Scientist: The target is the MPN domain of UPF0758 protein CBUD_1789 from Coxiella burnetii: QLGCTQDAQQLLYAQLRHHESEVFACLFLDNRHRIIQFEKLFYGSINQASVHPREIIKRALYHNSAALIVAHNHPSGVPDPSQADRAATTHLKEALALIDVRLLDHIIIGDRNSFSFAESGLL

The starting binder is an antibody Fv: VH: QITLKESGPTLVKPTQTLTLTCTFSGFSLSDDYIVASWIRQPPGKALEWLASIFNAKFDLNNPSLKSRLTVTKDTSKNQVVLTMTNMDPVDTATYYCARDDTKTPESDDAYIWGQGTLVTVSS VL: DIQMTQSPSSLSTSVGDRVTITCRASQDIHGDLAWYQQKPGKAPKLLIYAATKLLSGVASRFSGSGSGTDFTFTISSLQPEDVATYFCQQDRTTPVTFGQGTKLEIK

Where do they meet?

Colleague: The heavy chain covers a helix bearing Asp7, Gln10 and Leu11, plus nearby Ile35 and Arg17. The light chain follows the strand from Gln37 to Lys40 and reaches Tyr43. Binder residues carry H: or L:, target residues have no prefix, and numbering is sequential along each chain. All structures and outcomes here are computed, not measured in an assay.

Scientist: With the start as parent, what does H:Tyr33Phe/H:Leu60Phe do to predicted affinity?

Colleague: It lowers it. H:Phe33 keeps Tyr13 and adds Gln10, while H:Phe60 adds Leu27 to its hydrophobic contacts. However, H:Asn55 shifts from Gln10 to Asp7, and H:Phe54 leaves Ala14, so the new packing may disturb its neighbours.

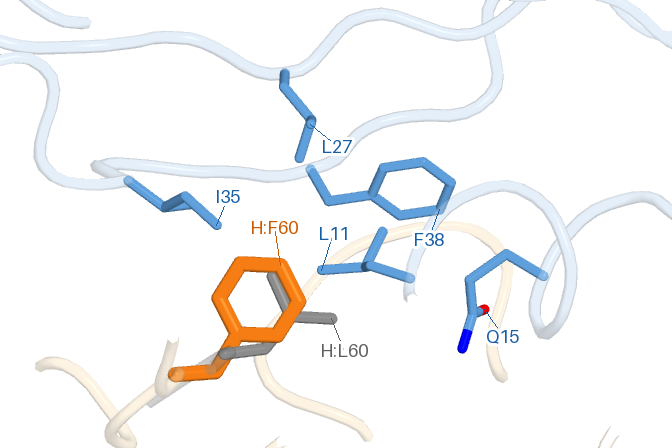
H:Leu60Phe, old side chain gray and new orange, with target residues including Leu11, Leu27, Ile35 and Phe38 in blue. Only one of the repeated predictions is pictured each time, with dashes for its possible hydrogen bonds; only those that persist from model to model count as bonds in the text.

Scientist: Is H:Phe54Val/H:Asp59Ile/H:Thr102Gly/L:Arg92Lys better, worse or a tie?

Colleague: A predicted tie, so the parent stays. H:Val54 and H:Gly102 give up Ala14, and L:Lys92 loses Leu41 and Tyr43. A new backbone hydrogen bond from H:Gly102 to Arg17 may compensate. H:Ile59, like the aspartate, only grazes Ile35.

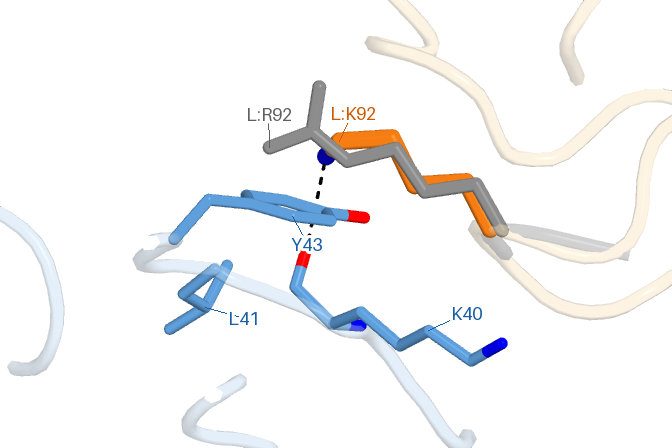
L:Arg92Lys beside Lys40, Leu41 and Tyr43.

Scientist: Would H:Lys57Asp/L:Arg92Lys strengthen the grip?

Colleague: No, the modelled grip weakens. H:Asp57 drops the lysine's contact with Asp7, and L:Lys92 again loses Leu41 and Tyr43. Both losses may matter when little offsets them.

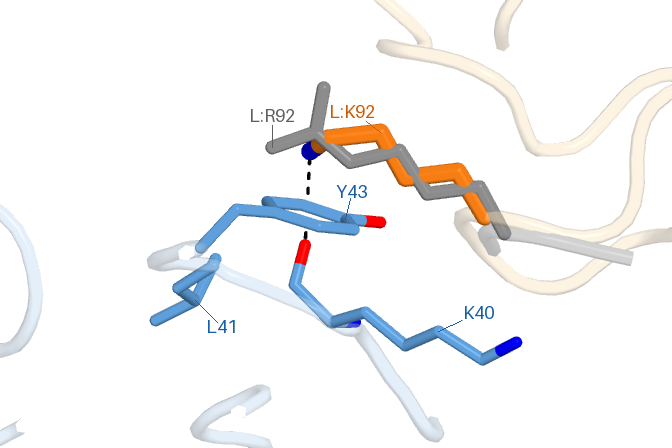
L:Arg92Lys with Lys40, Leu41 and Tyr43.

Scientist: What does H:Phe58Met/H:Thr102Gly do to affinity?

Colleague: It raises predicted affinity, and this variant becomes the parent. In CDR-H2, H:Met58 loses Cys4 but keeps Asp7, Ala8, Leu11 and Ile35. In CDR-H3, H:Gly102 leaves Ala14, while H:Asp100 gains a salt bridge to Arg17. Flexible methionine may fit the patch better, or glycine may let its loop settle; neither edit is isolated.

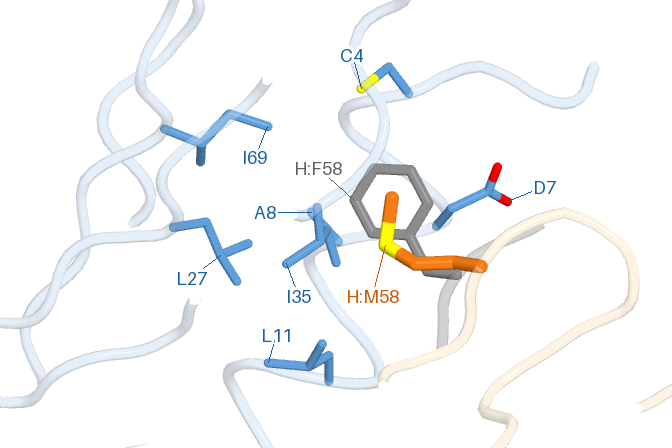
H:Phe58Met among Cys4, Asp7, Ala8, Leu11 and Ile35.

Scientist: How would you tag H:Asp100Ser/L:Arg92Lys against this parent?

Colleague: As a computed tie. H:Ser100 loses the Arg17 salt bridge, while L:Lys92 trades its Leu41 bond for packing against Lys40 and Tyr43. The bridge seems dispensable, or else compensated.

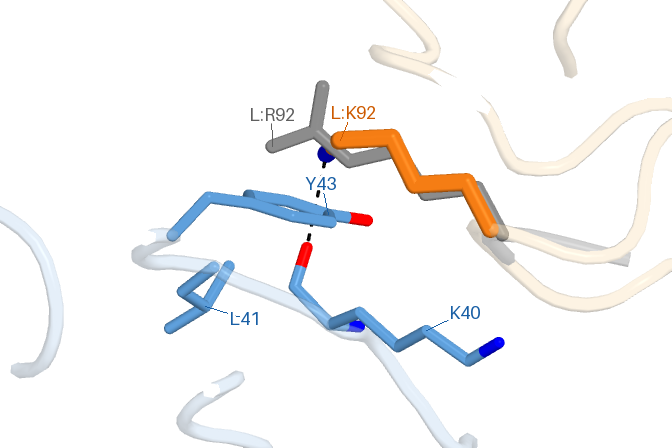
L:Arg92Lys near Lys40, Leu41 and Tyr43.

Scientist: Would H:Tyr33Ala/H:Gly102Trp/L:Arg92Trp/L:Pro95Tyr tighten binding?

Colleague: No, predicted binding is far weaker. L:Trp92 loses the hydrogen bonds to the Lys40 and Leu41 backbone, and H:Ala33 leaves Tyr13. H:Trp102 gains packing on Tyr13, Ala14 and Arg17, and L:Tyr95 bonds to Gln37, but the added bulk apparently cannot replace what is lost.

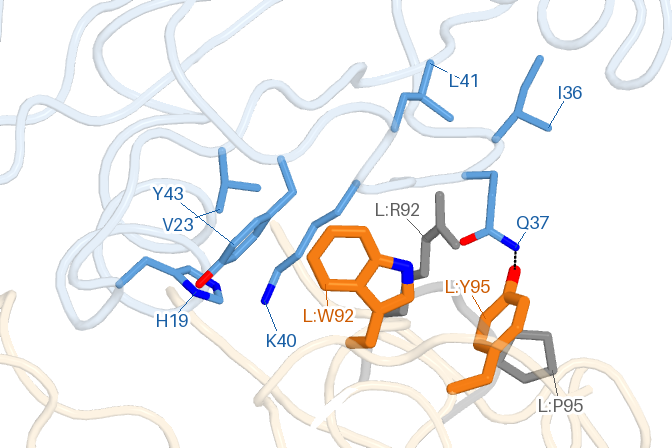
L:Arg92Trp/L:Pro95Tyr with Val23, Gln37, Lys40 and Leu41.

Scientist: How does H:Phe54Val/H:Lys57Asp/H:Asp100Gly/L:Thr94Ile affect affinity?

Colleague: Computed affinity holds steady. H:Val54 adds Gln10, and H:Gly100 loses the Arg17 bridge. H:Asp57 bonds to Asp7 through its backbone but brings like charges together. L:Ile94 replaces threonine's side-chain bonds to Gln37 and Phe38 with packing, keeping its backbone bonds. These trades plausibly cancel.

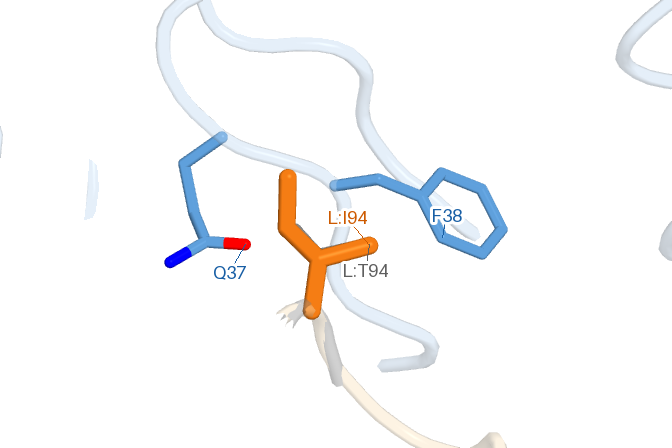
L:Thr94Ile beside Gln37 and Phe38.

Scientist: Better, worse or tie for H:Thr104Lys/L:Arg92Lys?

Colleague: A tie in the predictions. H:Lys104 only brushes Arg17, as threonine does. L:Lys92 keeps the Lys40 backbone bonds and exchanges the Leu41 bond for packing.

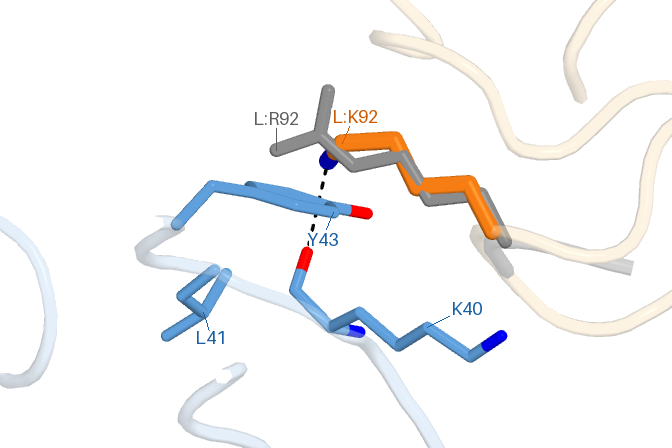
L:Arg92Lys alongside Lys40, Leu41 and Tyr43.

Scientist: Would H:Tyr33His/L:Asp32Gln give a firmer hold?

Colleague: No, the modelled hold is much weaker. H:His33 still meets Tyr13, but L:Gln32 in CDR-L1 reduces the Lys40 salt bridge to a hydrogen bond and loses bonds to His19 and Tyr43. The missing charge is a likely cause, though CDR-H3 also loses bonds to Arg17.

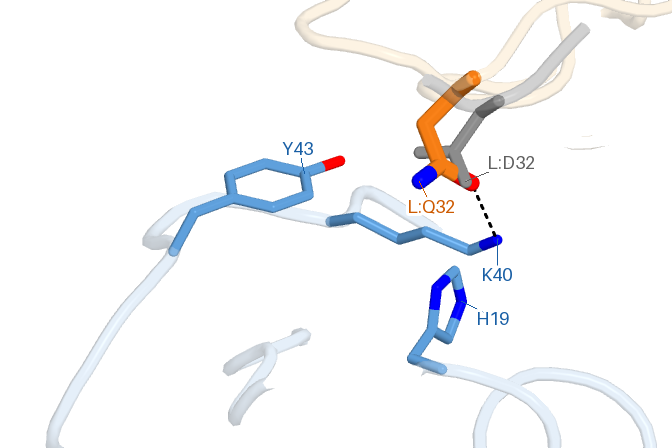
L:Asp32Gln with His19, Lys40 and Tyr43.

Scientist: What happens to affinity with L:Tyr49Asn/L:Thr93Ile?

Colleague: Predicted affinity probably falls. Framework residue L:Tyr49 rests against His18, which the shorter asparagine does not hold, while L:Ile93 keeps threonine's contact with Glu39. Losing the ring may be the cost.

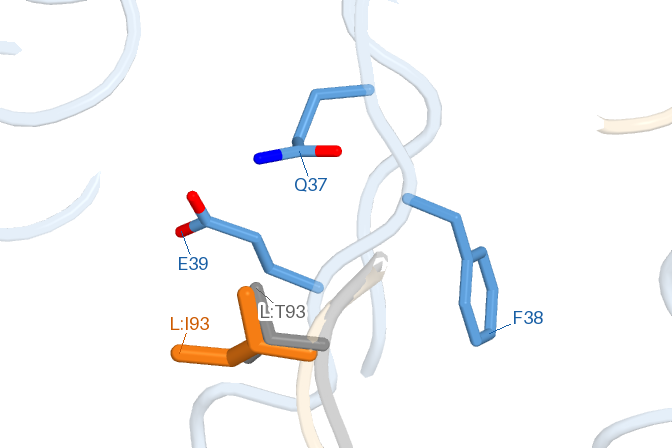
L:Thr93Ile near Gln37, Phe38 and Glu39.

Scientist: Which tag fits H:Asn55Thr/H:Lys57Asp/L:Asp91His/L:Arg92Lys?

Colleague: Worse, as modelled. H:Thr55 moves its hydrogen bond from Gln10 to Asp7, and L:Lys92 loses Leu41. H:Asp57 puts negative charge beside Asp7, while L:His91 offers Lys40 a hydrogen bond in place of a salt bridge. Poorer charge matching could explain it.

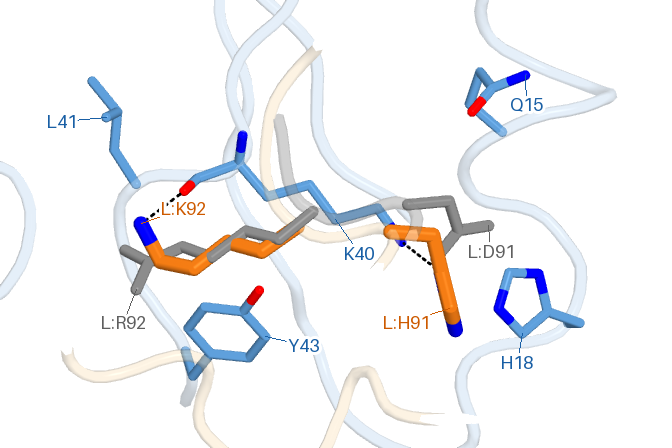
L:Asp91His/L:Arg92Lys with His18, Lys40, Leu41 and Tyr43.

Scientist: Would H:Tyr33Thr/H:Asn55Lys strengthen binding?

Colleague: No, predicted binding stays roughly level. H:Thr33 leaves Tyr13, and H:Lys55 swaps the Gln10 hydrogen bond for packing against Asp7 and Gln10. The CDR-H1 tyrosine appears inessential.

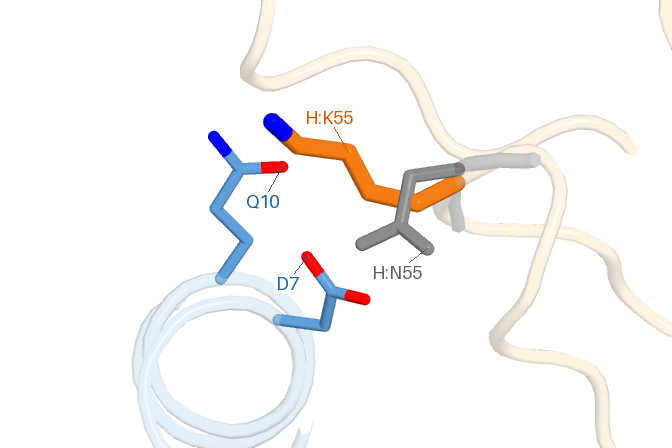
H:Asn55Lys beside Asp7 and Gln10.

Scientist: What does H:Met58Phe/L:His30Gly do to affinity?

Colleague: It lowers computed affinity sharply. H:Phe58 covers much the same patch, exchanging Ala8 for Leu2, while L:Gly30 loses histidine's packing against Tyr43. That loss, or a looser CDR-L1, may hurt, but the returning phenylalanine could contribute.

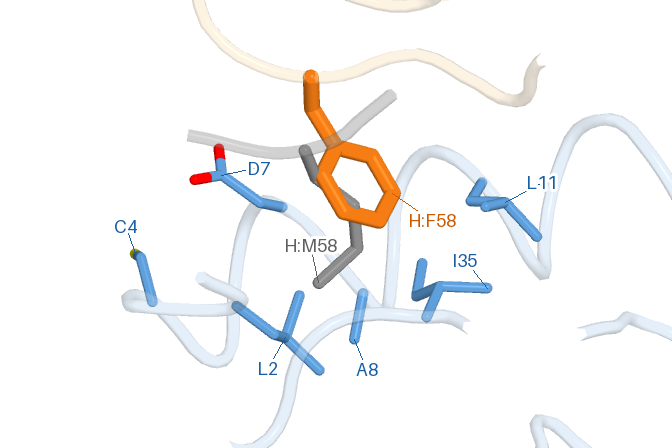
H:Met58Phe among Leu2, Asp7, Ala8, Leu11 and Ile35.

Scientist: Is H:Asp32Ser/H:Gly102Met/H:Pro105Tyr/L:Asp91Ser better, worse or tied?

Colleague: It is predicted to be worse. H:Ser32 stays marginal to Gln10, H:Met102 reaches Ala14 and Arg17, and H:Tyr105 lies against Arg17 and His18. But L:Ser91 loses the Lys40 salt bridge, which again suggests that this charge matters.

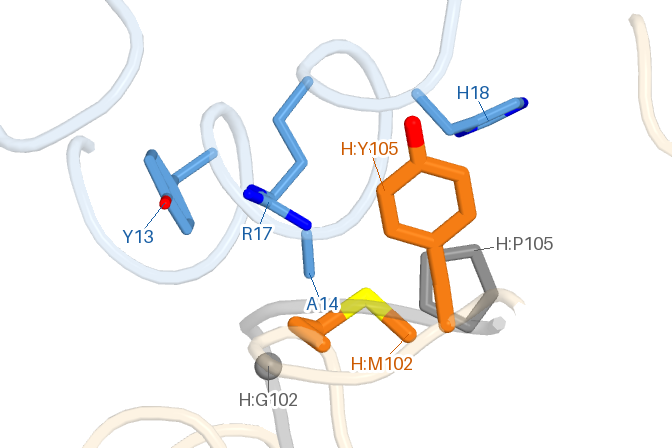
H:Gly102Met/H:Pro105Tyr with Tyr13, Ala14, Arg17 and His18.

Scientist: Would H:Tyr33Gly/H:Phe54Val/H:Asn55Thr/H:Asp59Ile improve the grip?

Colleague: Yes, the predicted grip improves slightly, making this the parent. H:Gly33 trades Tyr13 packing for a backbone bond to Gln10, and H:Val54 touches Gln10 as well as Leu11. H:Thr55 gives up the Gln10 bond to rest against Asp7, while H:Ile59 remains peripheral. Smaller side chains may together seat the helix more closely.

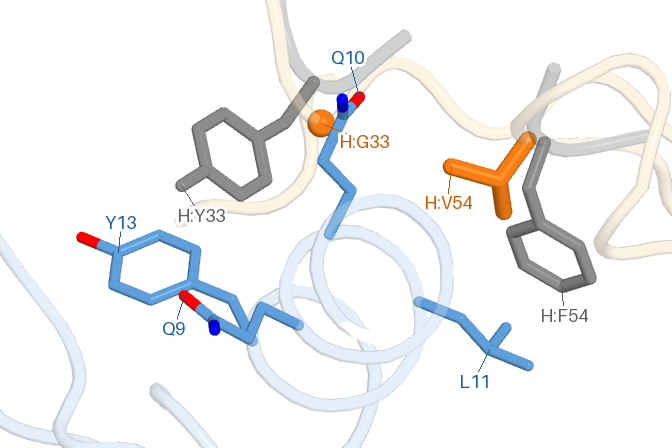
H:Tyr33Gly/H:Phe54Val beside Gln9, Gln10, Leu11 and Tyr13.

Scientist: How does affinity respond to H:Ser30Ala/H:Lys57Asp/H:Thr104Lys/L:Arg92Lys?

Colleague: Modelled affinity hardly moves. H:Lys104 trades its Arg17 hydrogen bond for packing and a salt bridge to Asp111, perhaps offsetting repulsion between H:Asp57 and Asp7. L:Lys92 loses Leu41, and H:Ala30 stays off the target.

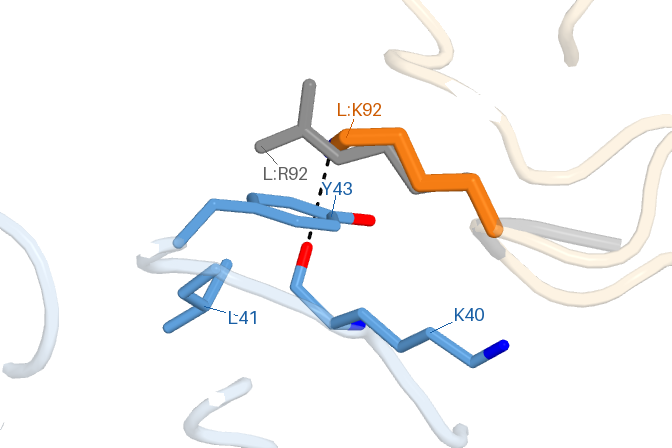
L:Arg92Lys next to Lys40, Leu41 and Tyr43.

Scientist: And your tag for H:Ala110Asp/L:Arg92Lys?

Colleague: A predicted tie. Neither H:Ala110 nor its replacement holds the target, and L:Lys92 keeps Lys40 and Tyr43. The lost Leu41 bond seems to matter little here.

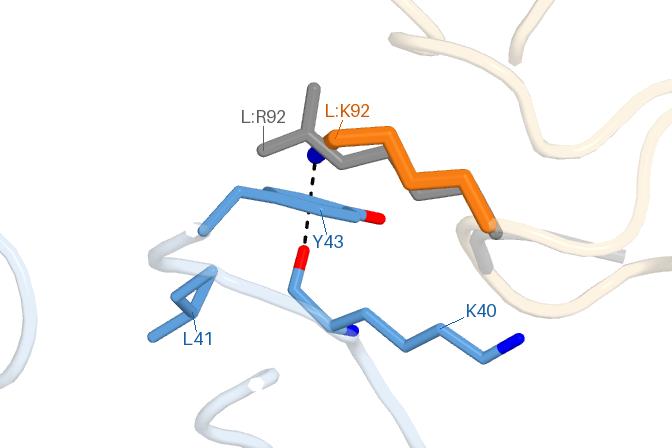
L:Arg92Lys shown with Lys40, Leu41 and Tyr43.

Scientist: Would H:Val54Leu/H:Lys57Met strengthen the hold?

Colleague: No, predicted binding stays about where it is, so neither edit is kept. H:Leu54 adds Asp7, and H:Met57 moves from Asp7 to Gln1 and Cys4. CDR-H1 loses contacts with Gln10, which may cancel the gain.

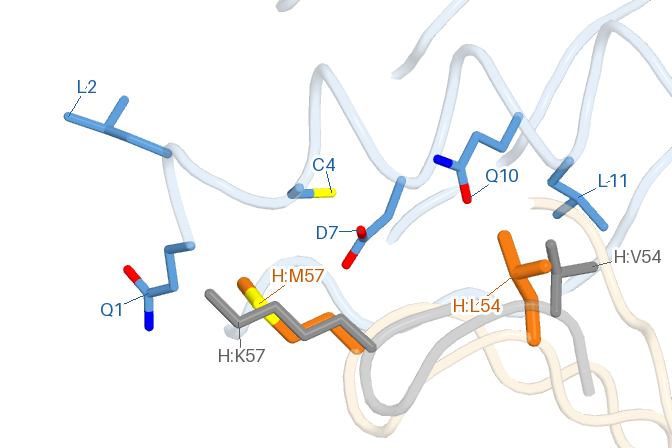
H:Val54Leu/H:Lys57Met with Gln1, Cys4, Asp7, Gln10 and Leu11.

Scientist: What does L:Arg92Lys/L:Val96Phe do to affinity?

Colleague: It raises predicted affinity, and this variant becomes the parent. L:Phe96 in CDR-L3 reaches Phe38, where valine makes no lasting contact. L:Lys92 trades the Leu41 bond for Lys40 packing, and L:Asp91 adds a backbone bond to Lys40. Since the other L:Arg92Lys variants of the same parent tie, the aromatic contact is the likelier cause, though L:Val96Phe is never tried alone.

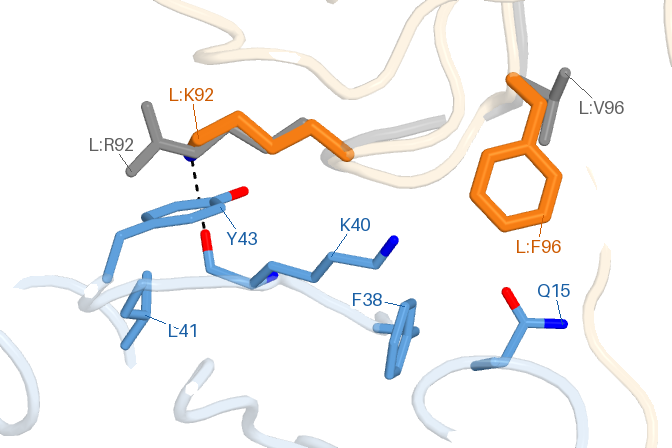
L:Arg92Lys/L:Val96Phe with Phe38, Lys40, Leu41 and Tyr43.

Scientist: Which design is best overall?

Colleague: The one carrying H:Tyr33Gly/H:Phe54Val/H:Asn55Thr/H:Phe58Met/H:Asp59Ile/H:Thr102Gly/L:Arg92Lys/L:Val96Phe. Its interface is confidently modelled, and it is predicted to bind far better than the start: VH: QITLKESGPTLVKPTQTLTLTCTFSGFSLSDDGIVASWIRQPPGKALEWLASIVTAKMILNNPSLKSRLTVTKDTSKNQVVLTMTNMDPVDTATYYCARDDGKTPESDDAYIWGQGTLVTVSS VL: DIQMTQSPSSLSTSVGDRVTITCRASQDIHGDLAWYQQKPGKAPKLLIYAATKLLSGVASRFSGSGSGTDFTFTISSLQPEDVATYFCQQDKTTPFTFGQGTKLEIK

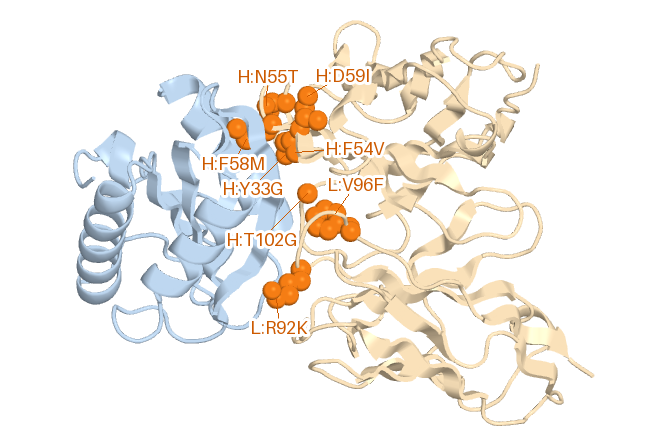
The final complex, target pale blue and binder pale orange, with side chains that differ from the start as orange spheres.

Scientist: What does this target want from a binder?

Colleague: The predictions favor two acids, L:Asp32 and L:Asp91, around Lys40, with L:His30 against Tyr43. They favor backbone pairing from L:Lys92 and L:Thr94 to the target strand, and an aromatic L:Phe96 against Phe38. At the helix, they favor compact H:Gly33, H:Val54 and H:Thr55 as a group, with hydrophobic H:Met58 and H:Leu60 over Leu11 and Ile35. Because the edits come in combinations, these preferences are inferences. The predictions argue against neutralizing the partners of Lys40, stripping the ring from L:His30, or disrupting strand pairing with L:Trp92, and they suggest caution with an uncompensated acid beside Asp7.